# Reshaping a nanobody against a hemerythrin-like protein

The surface this nanobody covers is mostly helical, with acidic side chains, an arginine and small hydrophobic patches lying close together. It belongs to a hemerythrin-like domain-containing protein from Nocardioides.

The target, possibly a single domain of that protein: MERSTERDLLEELRRHRAELRESMGALEDALAAPAAADRSRWAQRVQAALSEVSGDFRAHIDITEGPRGLYGDVLRTSPRLSGAVDGLTREHALIGDQTDQLLTRLAAPDLNSDVDAVRREGTALLGRLVRHRQRGSDLVFEAYEFDIGGET

The starting nanobody: QVQLVESGGSLVQPGGSLRLSCAASGRTLSIYDVGWFRQAPGKEREFVAAISWTGSVTNYADSAKGRFTLSRDNTKNTVYLQMNSLKPDDTAVYYCAAGRNLNRLSSPDSYSYWGQGTQVTVSS

Modelled complex:
Amino acid sequence: MERSTERDLLEELRRHRAELRESMGALEDALAAPAAADRSRWAQRVQAALSEVSGDFRAHIDITEGPRGLYGDVLRTSPRLSGAVDGLTREHALIGDQTDQLLTRLAAPDLNSDVDAVRREGTALLGRLVRHRQRGSDLVFEAYEFDIGGET
Amino acid sequence: QVQLVESGGSLVQPGGSLRLSCAASGRTLSIYDVGWFRQAPGKEREFVAAISWTGSVTNYADSAKGRFTLSRDNTKNTVYLQMNSLKPDDTAVYYCAAGRNLNRLSSPDSYSYWGQGTQVTVSS
């Protein structure tokens, strides 16, 4: 019973991690695409890709911080990991704020975008997500001796 | 799945104030953007105000700016719309709505879950 519930959470986490990796890749591709011919179309494509990252990241927060989520289970079985859980939770807020700020910038009606600035901010966001996912993988291994899977 | 229930609608005099609540159950609102919309009889639903899931972004219709204030309390799983300086033109059924993956907080098509509505009537 309880091992079945733990497996369900870990399998759901694995699925959400894979979805987020995919949307992160799409954002990376959109940021790297040429902008010179049509800055507005470039910005629209970046905005769409970033929206997918935001949705996937929100789903990740739900499965980790939500009711009956992974972090509650980690703290129940391994209370010594509370510092790591707190750190990951703080990263959720910081990444969320960064994502919202960039989306708001991209949604401006008269796009006064500096393409290089958006690329720098988007690349920084992706870097934070990569490091966040690594720390999450480390937490799962520490709590369950389980390799959640290849995101490094 | 999120279930949304609005409350706080009533009859008030012009110049009065009301606070509407949007309480959620089933899932936490902390991962959803929340919007308020209103519909008067015979009119199309119109955007009033929205707050992003982080709380860092808010958007108000021109008719609401300076008079209405959004806030969210994730510990109570609730979003509030404080309405001040109410006018007869504010009379409508007010709906809250929740959604994810939004880049247009003012569009009703961006919201997946809707409440039943609460009636606000502003009359002498």

All structures and binding effects here come from computation, not measurement. Residues are numbered sequentially along each chain, not by an antibody scheme.

Three binder loops meet the target. In CDR1, Arg27 and Asp33 form salt bridges with the target's Asp62 and Arg58, respectively. CDR2 gathers around the target's Asp100, and CDR3 leans on its Arg58. Each mutant alters the best binder so far, called the baseline, and is compared with it.

## Arg100→Leu + Leu102→Gly

In CDR3, Arg100 rests against the target's Arg58, while Leu102 only grazes the target's Arg58 and Leu103. Predicted binding is improved, and the pair enters the baseline.

Leu100 still lies against Arg58, and Gly102 makes little contact. Removing a positive charge beside another may help, though neither substitution is tested alone.

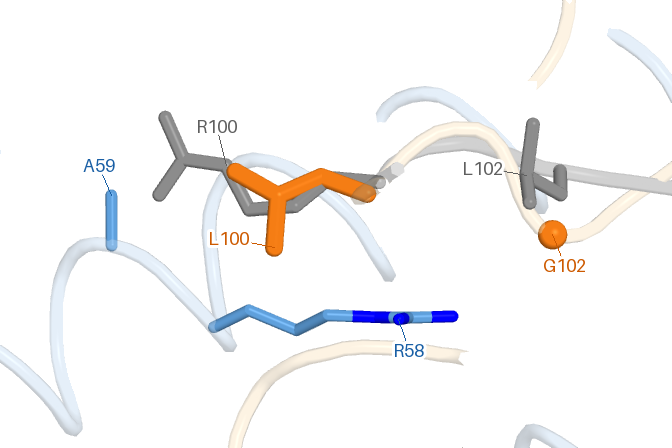
Arg100→Leu + Leu102→Gly near the target's Arg58 and Ala59, with old side chains gray, new ones orange and target residues blue. In every panel, a dashed line is a polar contact in that particular model; the discussion ignores those that don't recur across predictions.

## Arg27→Lys

Arg27 in CDR1 pairs with the target's Asp62. With lysine, predicted binding is essentially unchanged, so arginine stays. The salt bridge survives, suggesting that either positive side chain serves.

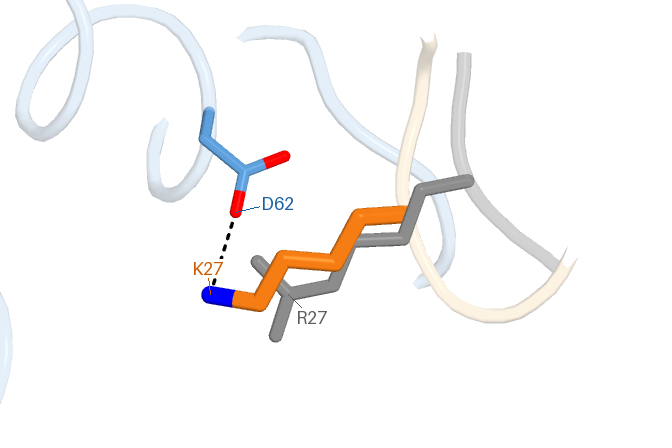
Arg27→Lys beside the target's Asp62.

## Thr54→Ala + Asn103→Tyr

Thr54 in CDR2 touches the target's Gly96 and hydrogen-bonds to its Asp100. Asn103 in CDR3 touches the target's Gln47 and hydrogen-bonds to its Ser51.

The result is a large predicted loss, and both substitutions are dropped. No reliable bound arrangement emerges, so contacts cannot show which is responsible.

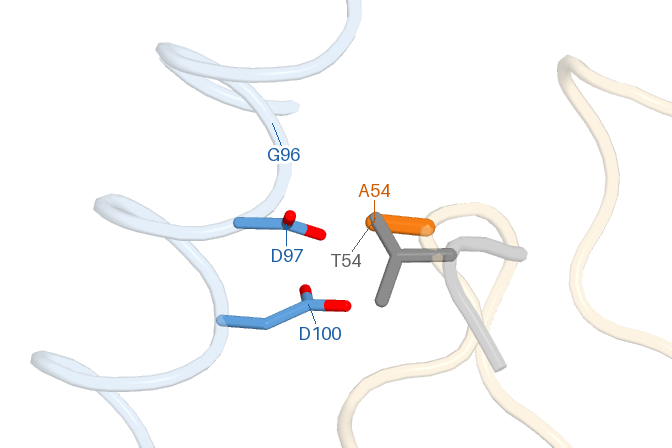
Thr54→Ala with the target's Gly96, Asp97 and Asp100.

## Asn103→Ala

This substitution trims the side chain that meets the target's Gln47 and Ser51. The modelled interaction holds about steady, and the baseline keeps asparagine.

Alanine still touches Gln47 but loses the hydrogen bond to Ser51, which therefore seems dispensable in this baseline.

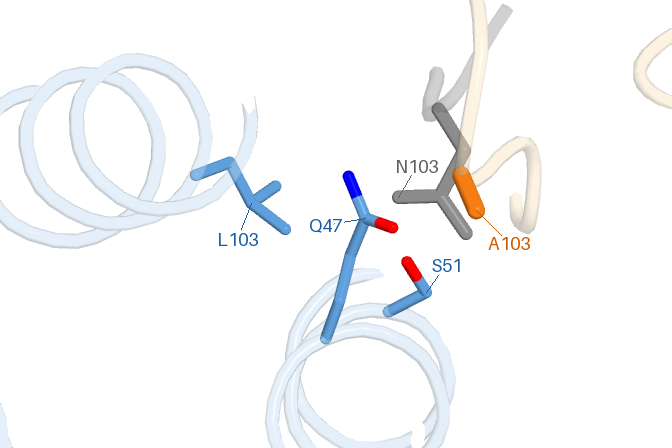
Asn103→Ala among the target's Gln47, Ser51 and Leu103.

## Tyr32→Arg

Tyr32 in CDR1 only brushes the target's Arg58. Predicted binding is sharply reduced, and tyrosine remains.

The mutant cannot be placed on the target with confidence. The new charge might repel Arg58, or the aromatic ring might be needed to support the binder's loops.

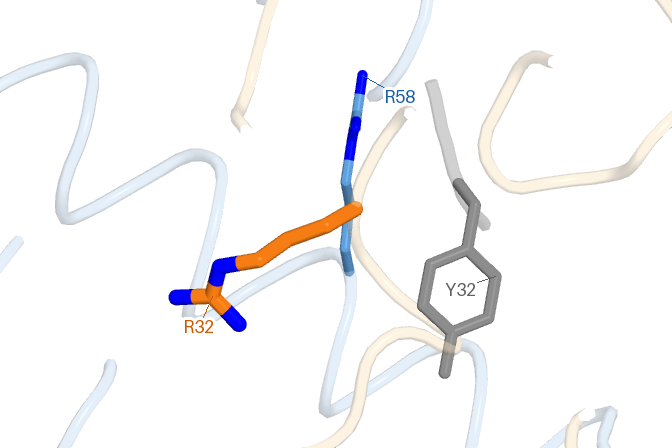
Tyr32→Arg near the target's Arg58.

## Trp53→Gln

Trp53 in CDR2 lies across the target's Arg58, Ile61 and Gly96 and hydrogen-bonds to its Asp100. The modelled interaction gets much weaker, so tryptophan is retained.

Again, no convincing complex forms. Glycine leaves room on a helix surface that a broad ring can fill, and the smaller, polar glutamine probably cannot do the same.

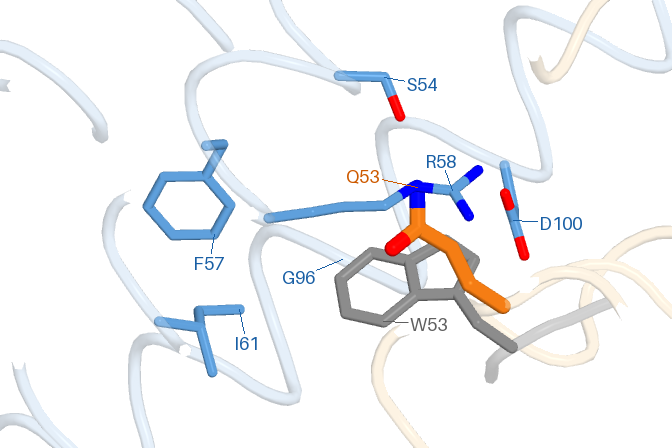
Trp53→Gln laid onto the baseline's pose, with target residues including Arg58, Ile61, Gly96 and Asp100.

## Ser56→Tyr

Ser56 in CDR2 scarcely reaches the target's Asp100. There is no clear predicted gain or loss, and the baseline stands.

Tyrosine spreads over the target's Asp100, Gln101 and Thr104. The added contact may be offset by the cost of displacing water from these polar groups.

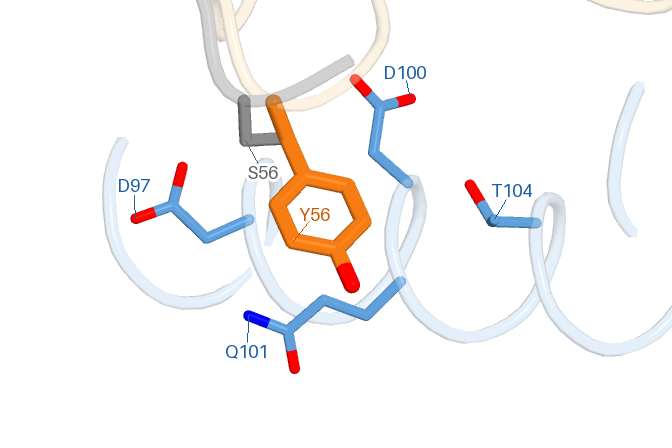
Ser56→Tyr with the target's Asp97, Asp100, Gln101 and Thr104.

## Thr54→Lys

Thr54 sits against the target's Gly96 and Asp100, hydrogen-bonding to the latter. Lysine brings a predicted gain and is carried forward.

It keeps the packing and reaches the target's Asp97 to form a salt bridge. On this acidic stretch, the positive charge apparently outweighs the loss of hydrogen bonds to Asp100 from the binder's Ser52, Trp53 and former Thr54.

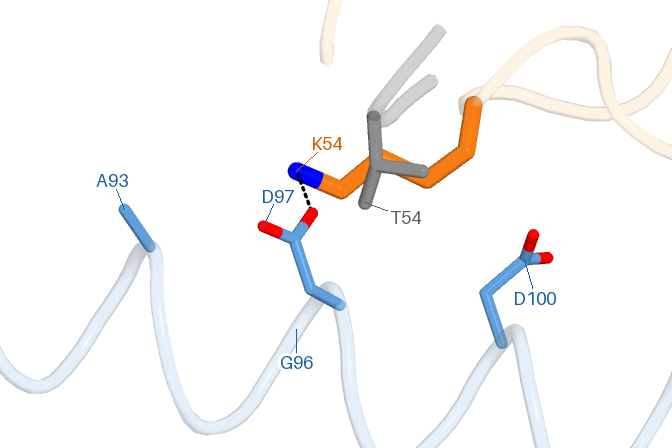
Thr54→Lys with the target's Ala93, Gly96, Asp97 and Asp100.

## Ile31→Leu + Ser56→Tyr

Ile31 in CDR1 touches the target's Arg58 and Asp62, with a backbone hydrogen bond to Arg58. Ser56 now hydrogen-bonds to the target's Asp100 and Thr104. The modelled interaction gets stronger, and both substitutions are kept.

Leu31 preserves the backbone bond and rests on the target's Ile61 and Asp62. Tyr56 covers the target's Asp97, Asp100 and Gln101, hydrogen-bonding to Gln101 and making backbone bonds with Asp100 and Thr104. Nearby, the binder's Ser52 regains its bond to Asp100, and Val57 meets the target's Leu103 and Thr104.

Tyrosine alone made no clear difference earlier, but that baseline lacked Lys54, so the credit cannot simply go to leucine.

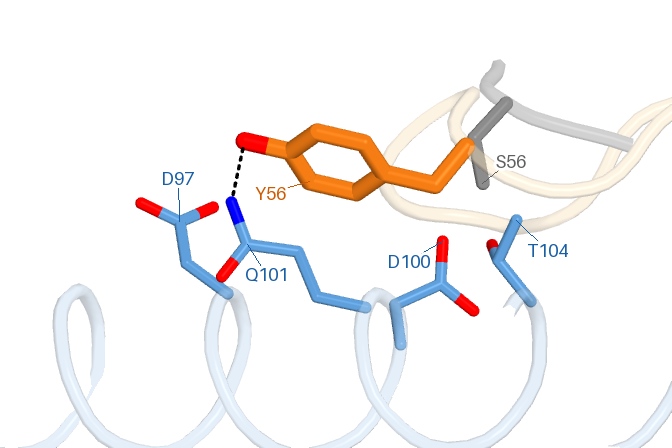
Ser56→Tyr alongside the target's Asp97, Asp100, Gln101 and Thr104.

## Gly102→Trp

Gly102 makes only glancing contact with the target's Ser51. Predicted binding is improved, and tryptophan joins the baseline.

Its ring settles on the target's Leu103, while the binder's Asn103 gains a hydrogen bond to the target's Gln47. Covering the hydrophobic leucine is a likely source of the benefit.

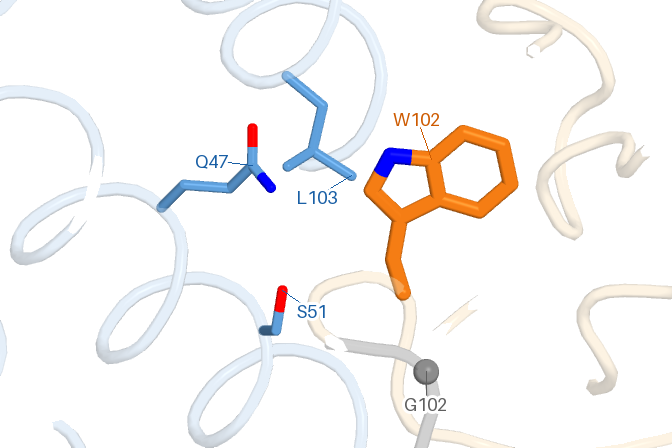
Gly102→Trp with the target's Gln47, Ser51 and Leu103.

## Arg104→Leu

Arg104 in CDR3 has no lasting contact with the target. Replacing it yields a predicted gain, making this mutant the baseline.

Leucine has no lasting contact either, so its own contacts do not explain the result. The binder's Asn101 gains a hydrogen bond to the target's Glu52, perhaps because the loop settles differently.

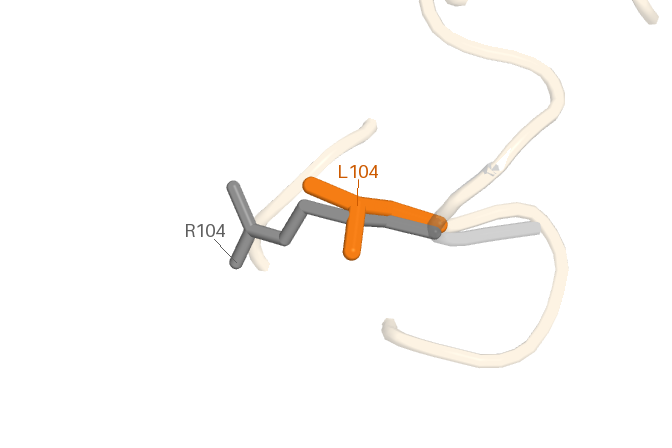
Arg104→Leu, with no target residue close enough to draw.

## Leu31→Phe + Tyr56→Phe

Leu31 touches the target's Ile61 and Asp62 and has a backbone bond with its Arg58. Tyr56 lies over the target's Asp97, Asp100 and Gln101, hydrogen-bonding to the aspartates. Predicted binding is greatly reduced, and neither substitution is kept.

Both phenylalanines keep the packing but lose those hydrogen bonds, and the binder's Asn103 loses a backbone bond to the target's Ser51. Extra bulk at position 31, the missing hydroxyl at 56, or both could be responsible.

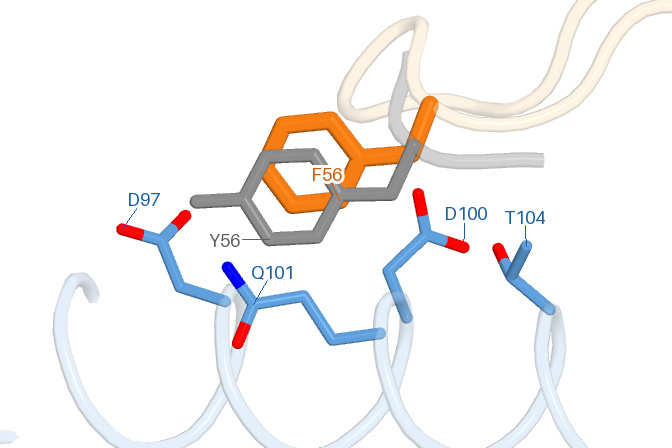
Tyr56→Phe with the target's Asp97, Asp100, Gln101 and Thr104.

## Leu100→Ala

Leu100 lies along the target's Arg58 and makes a backbone hydrogen bond with it. The modelled interaction gets weaker, so leucine stays.

Alanine only skims the target's Gly55 and Arg58, and the backbone bond disappears. The binder's Tyr56 gains a bond to the target's Gln101, but Asn103 loses its bond to the target's Gln47. A longer side chain probably helps seat CDR3 against Arg58.

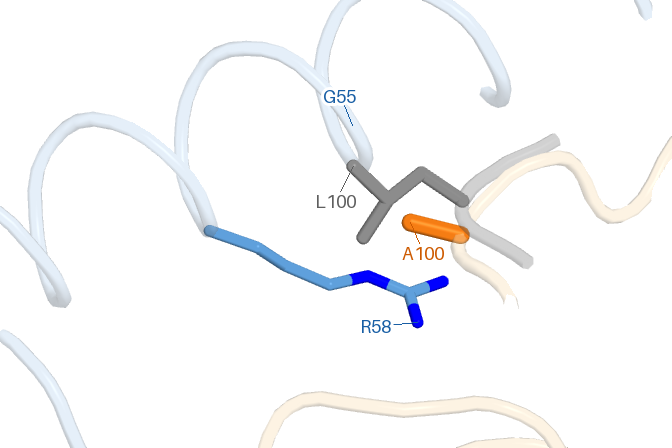
Leu100→Ala near the target's Gly55 and Arg58.

## Leu31→Tyr + Leu100→Val

Both leucines form backbone bonds with the target's Arg58, and Leu31 also touches its Ile61 and Asp62. A large predicted loss follows, leaving the baseline as it is.

Tyr31 retains leucine's contacts, whereas Val100 hardly reaches the target. The binder's Asn101 and Asn103 lose their hydrogen bonds, although Tyr56 gains one. The resemblance to Ala100 suggests that valine is too short, but tyrosine may contribute too.

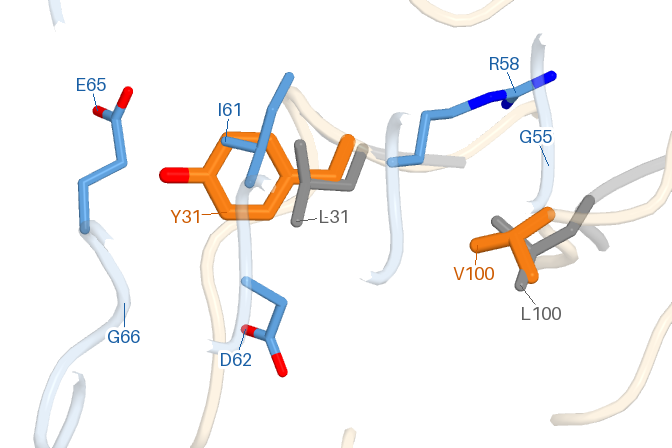
Leu31→Tyr + Leu100→Val with target residues including Gly55, Arg58, Ile61 and Asp62.

## Lys54→Asn + Asn103→Leu

Lys54 bridges to the target's Asp97 and touches its Gly96 and Asp100. Asn103 bonds to the target's Gln47 and Ser51 and rests on its Ala48. The modelled interaction becomes far weaker, and the pair is discarded.

Asn54 makes only faint contact with Asp100, and Leu103 touches Gln47 and Ser51 without hydrogen bonds. CDR1 picks up contacts, but the binder's Ser52 and Gly55 let go of the target's Asp100, and Trp53 leaves the target's Ile61. Losing the salt bridge plausibly loosens CDR2, though the substitutions cannot be separated.

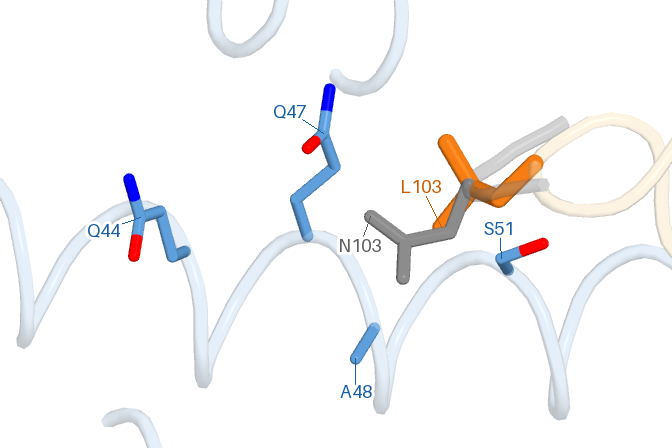
Asn103→Leu with the target's Gln44, Gln47, Ala48 and Ser51.

## What this target wants

The best design carries Ile31→Leu + Thr54→Lys + Ser56→Tyr + Arg100→Leu + Leu102→Trp + Arg104→Leu. Its predicted binding is greatly improved over the start, and its interface is modelled with confidence.

Its sequence: QVQLVESGGSLVQPGGSLRLSCAASGRTLSLYDVGWFRQAPGKEREFVAAISWKGYVTNYADSAKGRFTLSRDNTKNTVYLQMNSLKPDDTAVYYCAAGLNWNLLSSPDSYSYWGQGTQVTVSS

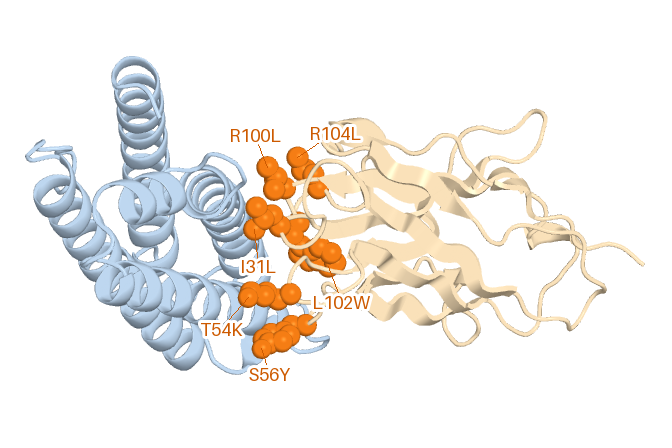
The final complex, with the target pale blue, the binder pale orange and side chains that differ from the start as orange spheres.

Around the target's Arg58, the predictions favor a binder with acidic Asp33, the broad ring of Trp53 and leucines at 31 and 100. Either arginine or lysine at 27 suits the target's Asp62.

Along the target's Asp97 and Asp100, they favor positive Lys54, accompanied by the hydrogen-bonding Ser52 and Tyr56. In CDR3, they prefer tryptophan at 102 to cover the target's Leu103, and leucine over arginine at 104. Asn101 and Asn103 add polar contacts, although alanine at 103 is tolerated in an earlier baseline.

The predictions argue against arginine at binder position 32, glutamine at 53 and alanine at 100. Aromatic rings at 31, alanine or asparagine at 54, phenylalanine at 56, valine at 100 and tyrosine or leucine at 103 also deserve caution, but their predicted losses are seen only in paired substitutions.